# Shaping a nanobody against a NifU-like protein

The target is a NIF system FeS cluster assembly NifU N-terminal domain-containing protein from the Microgenomates group.

Target sequence: MSDLYQEIILNHAGNPRNFGTLTHSTHTLKEANASCGDMVEMQLLIKNGKVQDVKWRGVGCAISTASCSMVSELIKGKPVAFAKKLTEELLLKEMGMNAILPTREKCLLLPLRALQHLP

The site combines a helix near the target's N-terminus with nearby loops and the start of a later helix. The binder is a 126-residue nanobody.

Starting sequence: QVQLVESGGGLVQPGGSLRLSCAASGFSSGEFSSYDLGWFRQAPGQGLEAVAAISSSGGYTYYADSVKGRFTISRDNSKNTLYLQMNSLRAEDTAVYYCAAEYSGRGPSPDYEYYWGQGTLVTVSS

Here is the predicted structure of the unmutated complex.
């Protein structure tokens, strides 16, 4: 396996991007994994169909933290439609993971499930 | 350093059985039990397929539809070992089988990460 891809996960988990709160958010999205206690709250500033800014907070494992960090960067500045179309396949690729155990899939998908609450 | 080493692969006739083992080393005492474990396989020219997985507690298992009823995953945390019992083998089960471990514990700084073995070849052929 490439050491570069492990570095991507470690970097995002240890230095999460867009972590915090957003003072003038238009949308607040919440999700949780009841079985393991992971949770996320995403705050978005959406104007003219575009995610102009995003912050998030939460608790979770390294994979859920890295996923939230990466998703927040991917959607910033993008149309809402793009944010709602993010896939597991794209996230795995961005995190440098060839595959994820099915028992851990919920950690990866936590922010994607939150985004599905967008109208 | 953590290592996962698979064993038990080989050549077997259709309808036969094999038992794969994955021995983990380099974990601190009790650390292995904080990992979800599983088996993936890759046939020539194909992508990786998740075959079976078992949660850290052992209370939840996953099987691909193609192996349900024929394969059984189990773990022995006291021996830091994962198993895959493969019965009623078919030619389409021919693949390199990989053991994987993914940290399932909580906390802001897990020792993380995922680990993969080097694989063991299973060939099902007359």
């Amino acid at each position: 396996m490439s050491d570069l891809y492990q570095e991507i996960i470690l970097n995002h988990a240890g230095n999460p991007r867009n972590f915090g709160t957003l003072t003038h958010s238009t949308h607040t999205l919440k999700e949780a994994n009841a079985s393991c206690g992971d949770m996320v709250e995403m705050q978005l500033l959406i104007k003219n169909g575009k995610v102009q800014d995003v912050k998030w907070r939460g608790v979770g494992c390294a994979i859920s933290t890295a996923s939230c960090s990466m998703v927040s960067e991917l959607i910033k500045g993008k149309p809402v439609a793009f944010a709602k179309k993010l896939t597991e396949e794209l996230l795995l690729k961005e995190m440098g993971m060839n595959a994820i155990l099915p028992t851990r899939e919920k950690c990866l998908l936590l922010p994607l499930r939150a985004l599905q609450h967008l109208p | 350093q953590v290592q996962l080493v698979e064993s038990g692969g080989g050549l077997v006739q259709p309808g036969g059985s094999l038992r794969l083992s994955c021995a983990a080393s380099g974990f601190s005492s009790g650390e292995f039990s904080s990992y979800d474990l599983g088996w993936f396989r890759q046939a020539p020219g194909q992508g990786l397929e998740a075959v079976a997985a078992i949660s850290s507690s052992g209370g939840y298992t996953y099987y691909a539809d193609s192996v349900k009823g024929r394969f059984t995953i189990s773990r022995d945390n006291s021996k830091n070992t994962l198993y895959l019992q493969m019965n009623s083998l078919r030619a389409e089960d021919t693949a390199v089988y990989y053991c994987a471990a993914e940290y399932s514990g909580r906390g802001p700084s897990p020792d993380y990460e995922y680990y993969w073995g080097q694989g063991t070849l299973v060939t099902v052929s007359s």

Numbering runs sequentially along each chain. At the outset, binder Phe40, Ala50, Tyr60 and Tyr62 rest against the target stretch from Ala99 to Thr103, while binder Asp36, Glu102 and Ser104 meet target Arg104. All structures and changes in binding described here come from computation, not measurement. Each design makes one swap in the template, meaning the best design so far.

## 1. R106Y

Would R106Y, in CDR3, tighten or loosen the grip on the target?

Neither, by prediction. Binder Arg106 forms a salt bridge with target Asp38 and hydrogen bonds to the backbone of Cys36 and Gly37, whereas tyrosine only leans on Cys36. Binder Tyr112 gains contact with target Ile9, Ala62 and Ile63, which may offset the loss. The template stays.

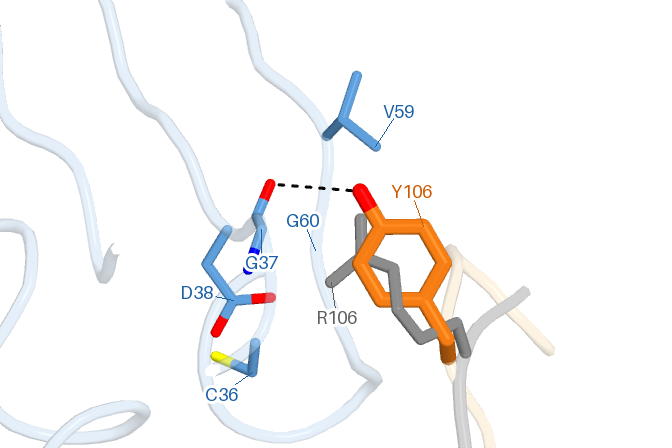
R106Y, with the old side chain gray, the new one orange, and target Cys36, Gly37, Asp38, Val59 and Gly60 blue. In every panel, a dashed line is a polar contact in that particular model; the discussion ignores those that don't recur across predictions.

## 2. D36S

Does D36S, in CDR1, leave binding unchanged?

No, predicted binding drops sharply. Binder Asp36 hydrogen bonds to target Thr103 and lies against Arg104; with serine, no reliable bound arrangement emerges. Serine is shorter and neutral, so it may lack both the reach and the charge this spot needs. The swap is dropped.

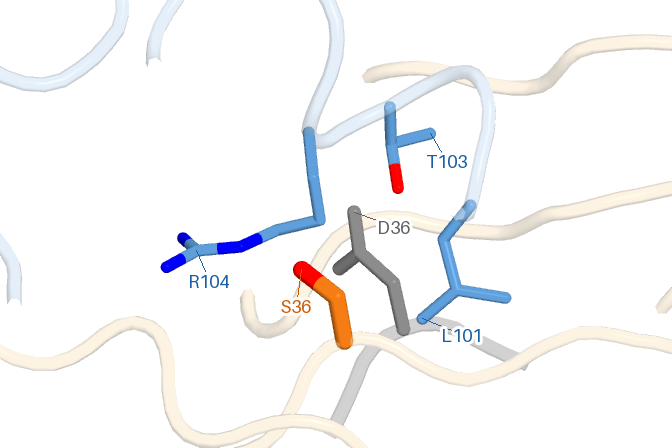
D36S beside target Leu101, Thr103 and Arg104.

## 3. D36I

Will the target be bound less tightly after D36I?

Yes, far less tightly in the prediction, and the binder cannot be placed with confidence. Isoleucine's hydrocarbon side chain can neither hydrogen bond to target Thr103 nor complement the charge of Arg104, a likely cause. Aspartate stays.

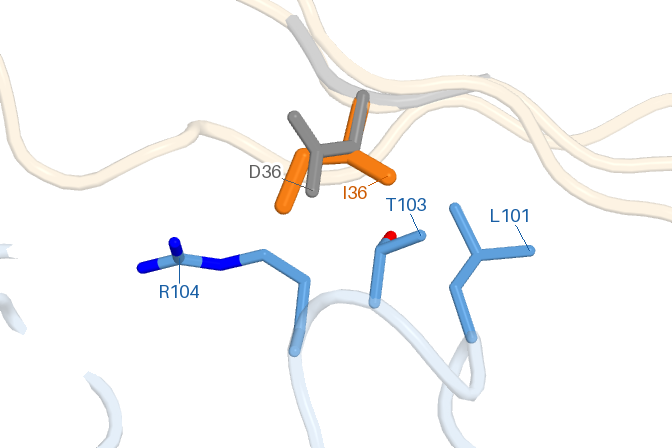
D36I laid onto the earlier design's pose, with target Leu101, Thr103 and Arg104.

## 4. D36T

Does D36T favour binding or disfavour it?

It strongly disfavours computed binding, again leaving the pose uncertain. Threonine offers a hydroxyl, but polarity alone appears insufficient. Serine, isoleucine and threonine all remove the carboxylate, suggesting that this group matters beside target Thr103 and Arg104. The template is unchanged.

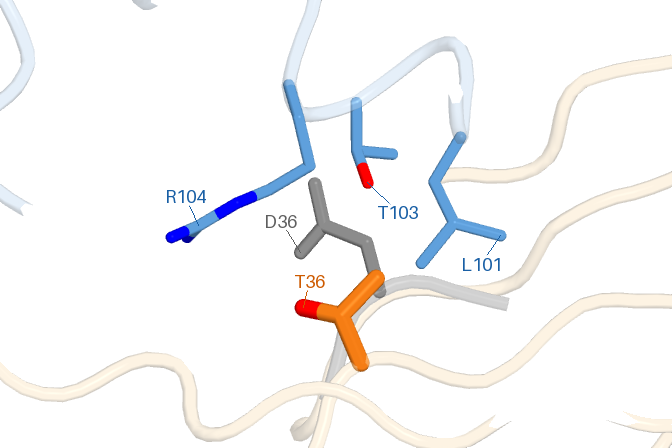
D36T near target Leu101, Thr103 and Arg104.

## 5. G105I

True or false: compared with the template, G105I changes binding very little.

True, as modelled. Gly105 in the binder's CDR3 only grazes target Cys61, and isoleucine finds no lasting contact, so its bulk apparently adds little. Shifts elsewhere, including a new salt bridge from binder Glu102 to target Arg104, bring no clear benefit. Glycine is retained.

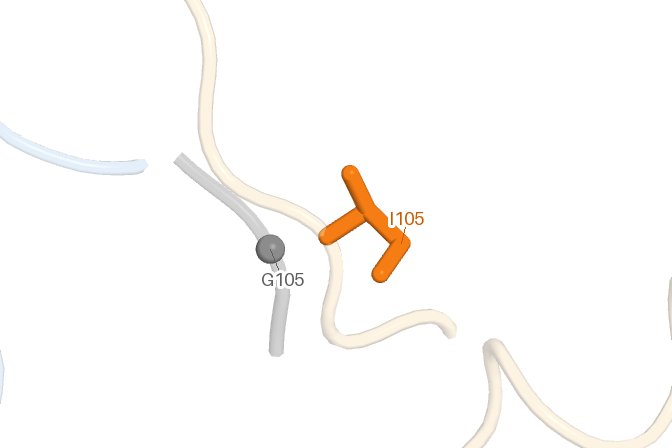
G105I, with no target residue close enough to be drawn.

## 6. A53Y

Would A53Y, in CDR2, strengthen or weaken the hold on the target?

It is expected to weaken it greatly. Binder Ala53 sits just within reach of target Leu101, Pro102 and Thr103, and the tyrosine design yields no trustworthy pose. A space that accepts a methyl group probably cannot hold an aromatic ring. Alanine stays.

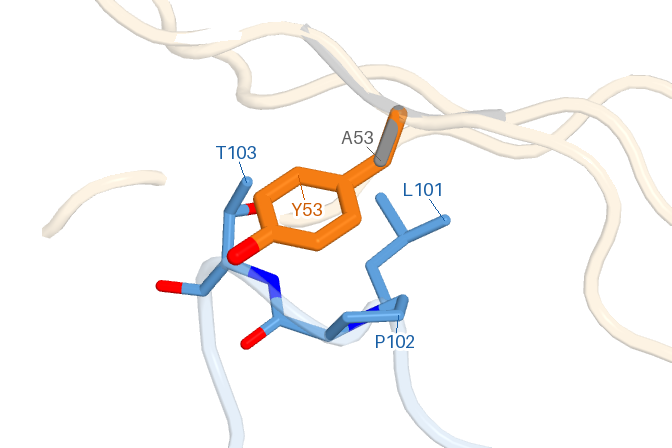
A53Y laid onto the earlier design's pose, with target Leu101, Pro102 and Thr103.

## 7. Y114T

Does Y114T, in CDR3, leave binding as it is?

Yes, predicted binding is about the same. Binder Tyr114 lies against target Gln6, Ile9 and Met97, while the smaller threonine meets Tyr5 instead. Binder Tyr112 picks up target Ile9 and Ile63, perhaps compensating for the missing ring. The swap is not adopted.

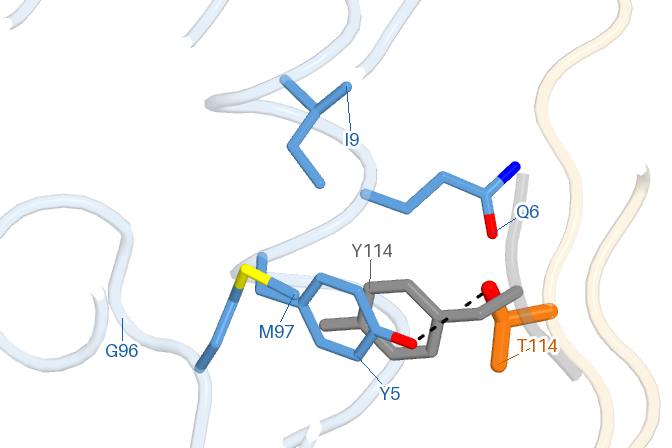
Y114T with target Tyr5, Gln6, Ile9, Gly96 and Met97.

## 8. D111E

Will the target be held less tightly after D111E, in CDR3?

No, more tightly, according to the prediction. Binder Asp111 has no persistent partner, and glutamate, with the same charge and one more methylene, merely brushes target Leu10 and Ala62. The benefit may come from the loop resettling: binder Pro110 gains target Ala13, binder Tyr112 gains target Tyr5, and binder Glu102 forms a salt bridge with target Arg104, although binder Tyr114 leaves target Ile9. This design becomes the template.

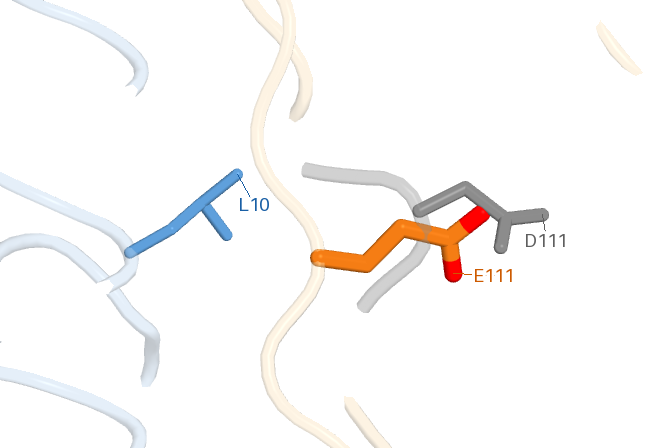
D111E beside target Leu10.

## 9. Y114S

Does Y114S help binding or hinder it?

Neither, it seems from the modelling. In the new template, binder Tyr114 rests on target Tyr5 and makes a backbone hydrogen bond to Gln6. Serine keeps both and adds a hydrogen bond to Tyr5, but binder Glu102 loses its hold on target Arg104. Gains and losses may cancel, and the template stands.

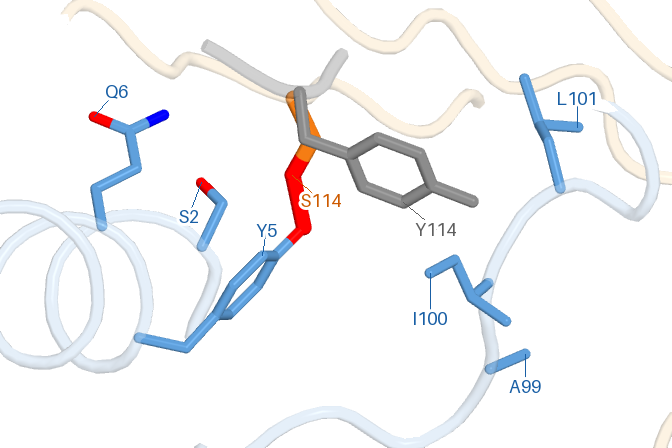
Y114S with target Ser2, Tyr5, Gln6, Ala99, Ile100 and Leu101.

## 10. Y114M

True or false: Y114M makes little difference to the template's binding.

False; predicted binding improves. Like tyrosine, methionine touches target Tyr5, but it also reaches Ile100, and its backbone hydrogen bond goes to Tyr5 instead of Gln6. A flexible, nonpolar chain plausibly fits this hydrophobic patch better than a rigid ring or a short polar group.

Nearby, binder Tyr112 trades packing against target Gln6 and Leu10 for contact with Met97 and a backbone hydrogen bond to Gln6. Binder Glu113 also bonds to target Gln6, while binder Glu102 loses its salt bridge. The template now carries D111E+Y114M.

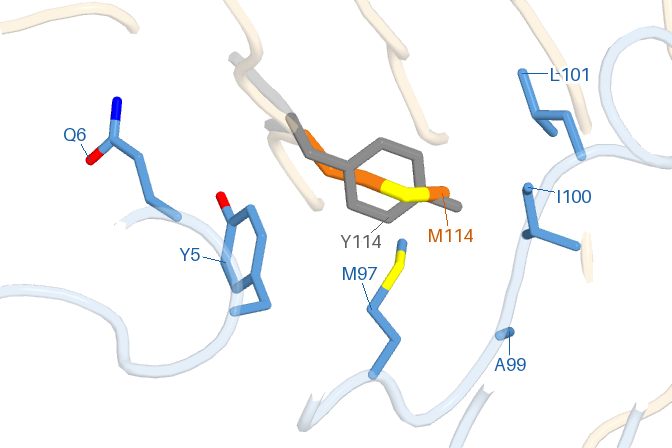
Y114M with target Tyr5, Gln6, Met97, Ala99, Ile100 and Leu101.

## 11. E102Q

Would E102Q, in CDR3, tighten or loosen the grip?

Loosen it greatly, by prediction. Glutamine preserves glutamate's hydrogen bond to the backbone of target Leu101 and its packing against Leu101 and Arg104, and even adds Ile63, so the local contacts do not explain the drop. Negative charge near Arg104 may matter even without a salt bridge. Binder Arg106, Pro110 and Tyr112 also lose packing. Glutamate stays.

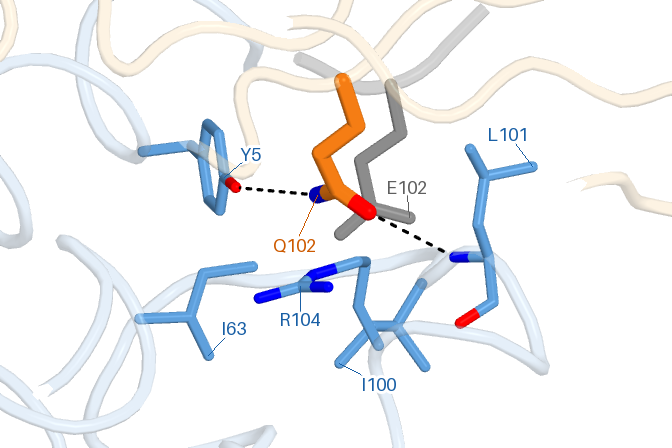
E102Q with target Tyr5, Ile63, Ile100, Leu101 and Arg104.

## 12. E102D

Does E102D leave binding unchanged?

No, computed binding goes down, though less than with glutamine. Aspartate keeps the charge and forms a salt bridge with target Arg104, but loses the hydrogen bond to the Leu101 backbone. Binder Tyr112 and Glu113 also lose their hydrogen bonds to target Gln6. Length apparently counts alongside charge, and the swap is dropped.

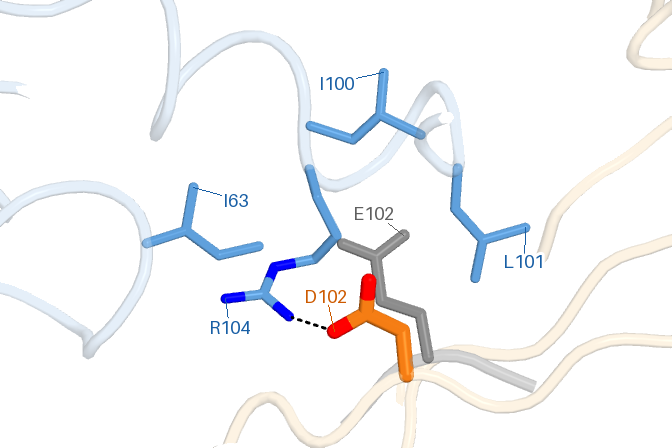
E102D with target Ile63, Ile100, Leu101 and Arg104.

## 13. E102W

Will the target be bound less tightly after E102W?

Yes, the prediction is for much weaker binding, with no dependable pose. Tryptophan removes the charge and is probably too bulky for glutamate's place against target Leu101 and Arg104. The template is kept.

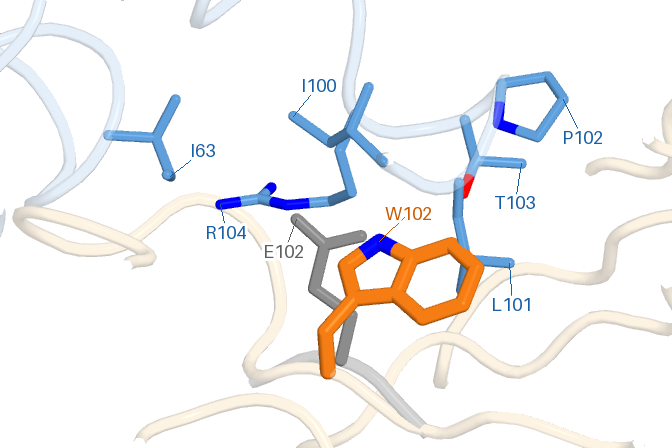
E102W laid onto the earlier design's pose, with target Ile63 and Ile100 through Arg104.

## 14. S104H

Does S104H, in CDR3, favour binding or disfavour it?

It heavily disfavours modelled binding. Histidine touches target Arg104 as serine does, but binder Asp36 loses contact with that arginine. The larger ring may disturb the arrangement around it, though this modest change in contacts does not fully explain so large a fall. Serine stays.

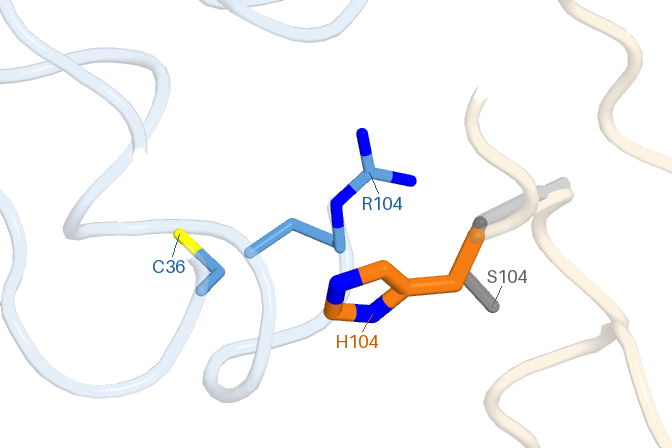
S104H with target Cys36 and Arg104.

## 15. Y112K

True or false: compared with the template, Y112K changes binding very little.

False; predicted binding deteriorates badly. Tyr112 in the binder's CDR3 nestles among target Tyr5, Ile9, Ile63 and Met97, with a backbone hydrogen bond to Gln6. Lysine instead lies along Gln6 and forms a salt bridge with target Asp3, while binder Glu113 and Met114 lose hydrogen bonds. The new charge pairing apparently cannot replace the ring's hydrophobic packing. Tyrosine is retained.

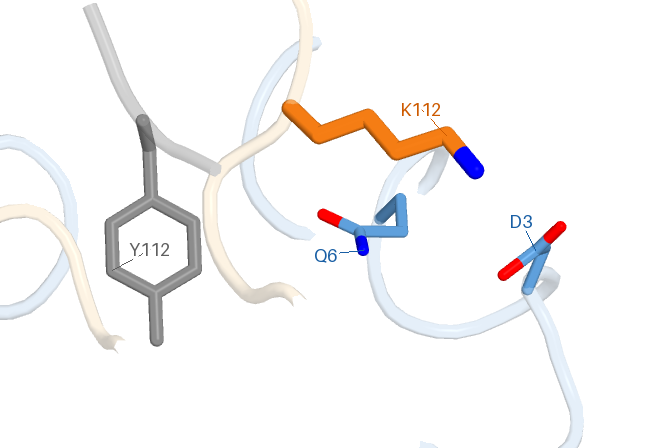
Y112K, with the old binder laid onto the new pose, beside target Asp3 and Gln6.

## What this target wants

The best design is D111E+Y114M, which has a confidently modelled interface and is predicted to bind far better than the starting nanobody.

Final sequence: QVQLVESGGGLVQPGGSLRLSCAASGFSSGEFSSYDLGWFRQAPGQGLEAVAAISSSGGYTYYADSVKGRFTISRDNSKNTLYLQMNSLRAEDTAVYYCAAEYSGRGPSPEYEMYWGQGTLVTVSS

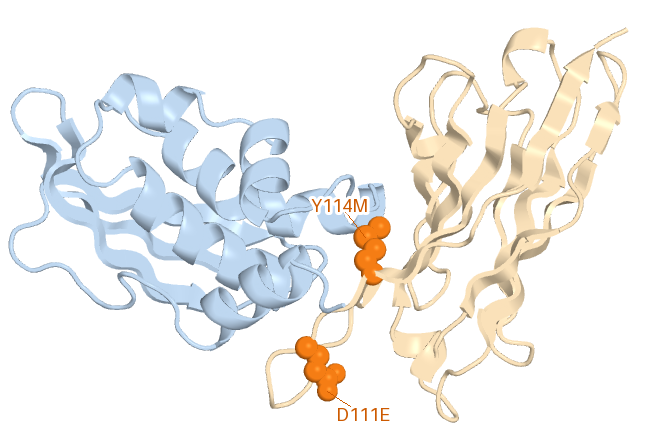
The final complex, with the target pale blue, the binder pale orange and the D111E+Y114M side chains as orange spheres.

The predictions favour acidic side chains of the appropriate length around target Leu101 to Arg104. Binder Asp36 hydrogen bonds to target Thr103, binder Glu102 reaches the target's Leu101 backbone, and both lie against Arg104. Small residues suit binder positions 53 and 104. Binder Phe40, Ala50, Tyr60, Tyr62 and Trp116 add packing along target Ala99 to Thr103, though no swap tests them.

On the hydrophobic surface around target Tyr5, the predictions favour tyrosine at binder position 112 and methionine at 114, with glutamate at 111 probably helping indirectly. Binder positions 105 and 106 tolerate the swaps tried, as does 114 with small polar residues, without predicted gain. The changes to avoid are removing either acid at binder positions 36 and 102, shortening 102, adding bulk at 53 or 104, and trading the ring at 112 for lysine.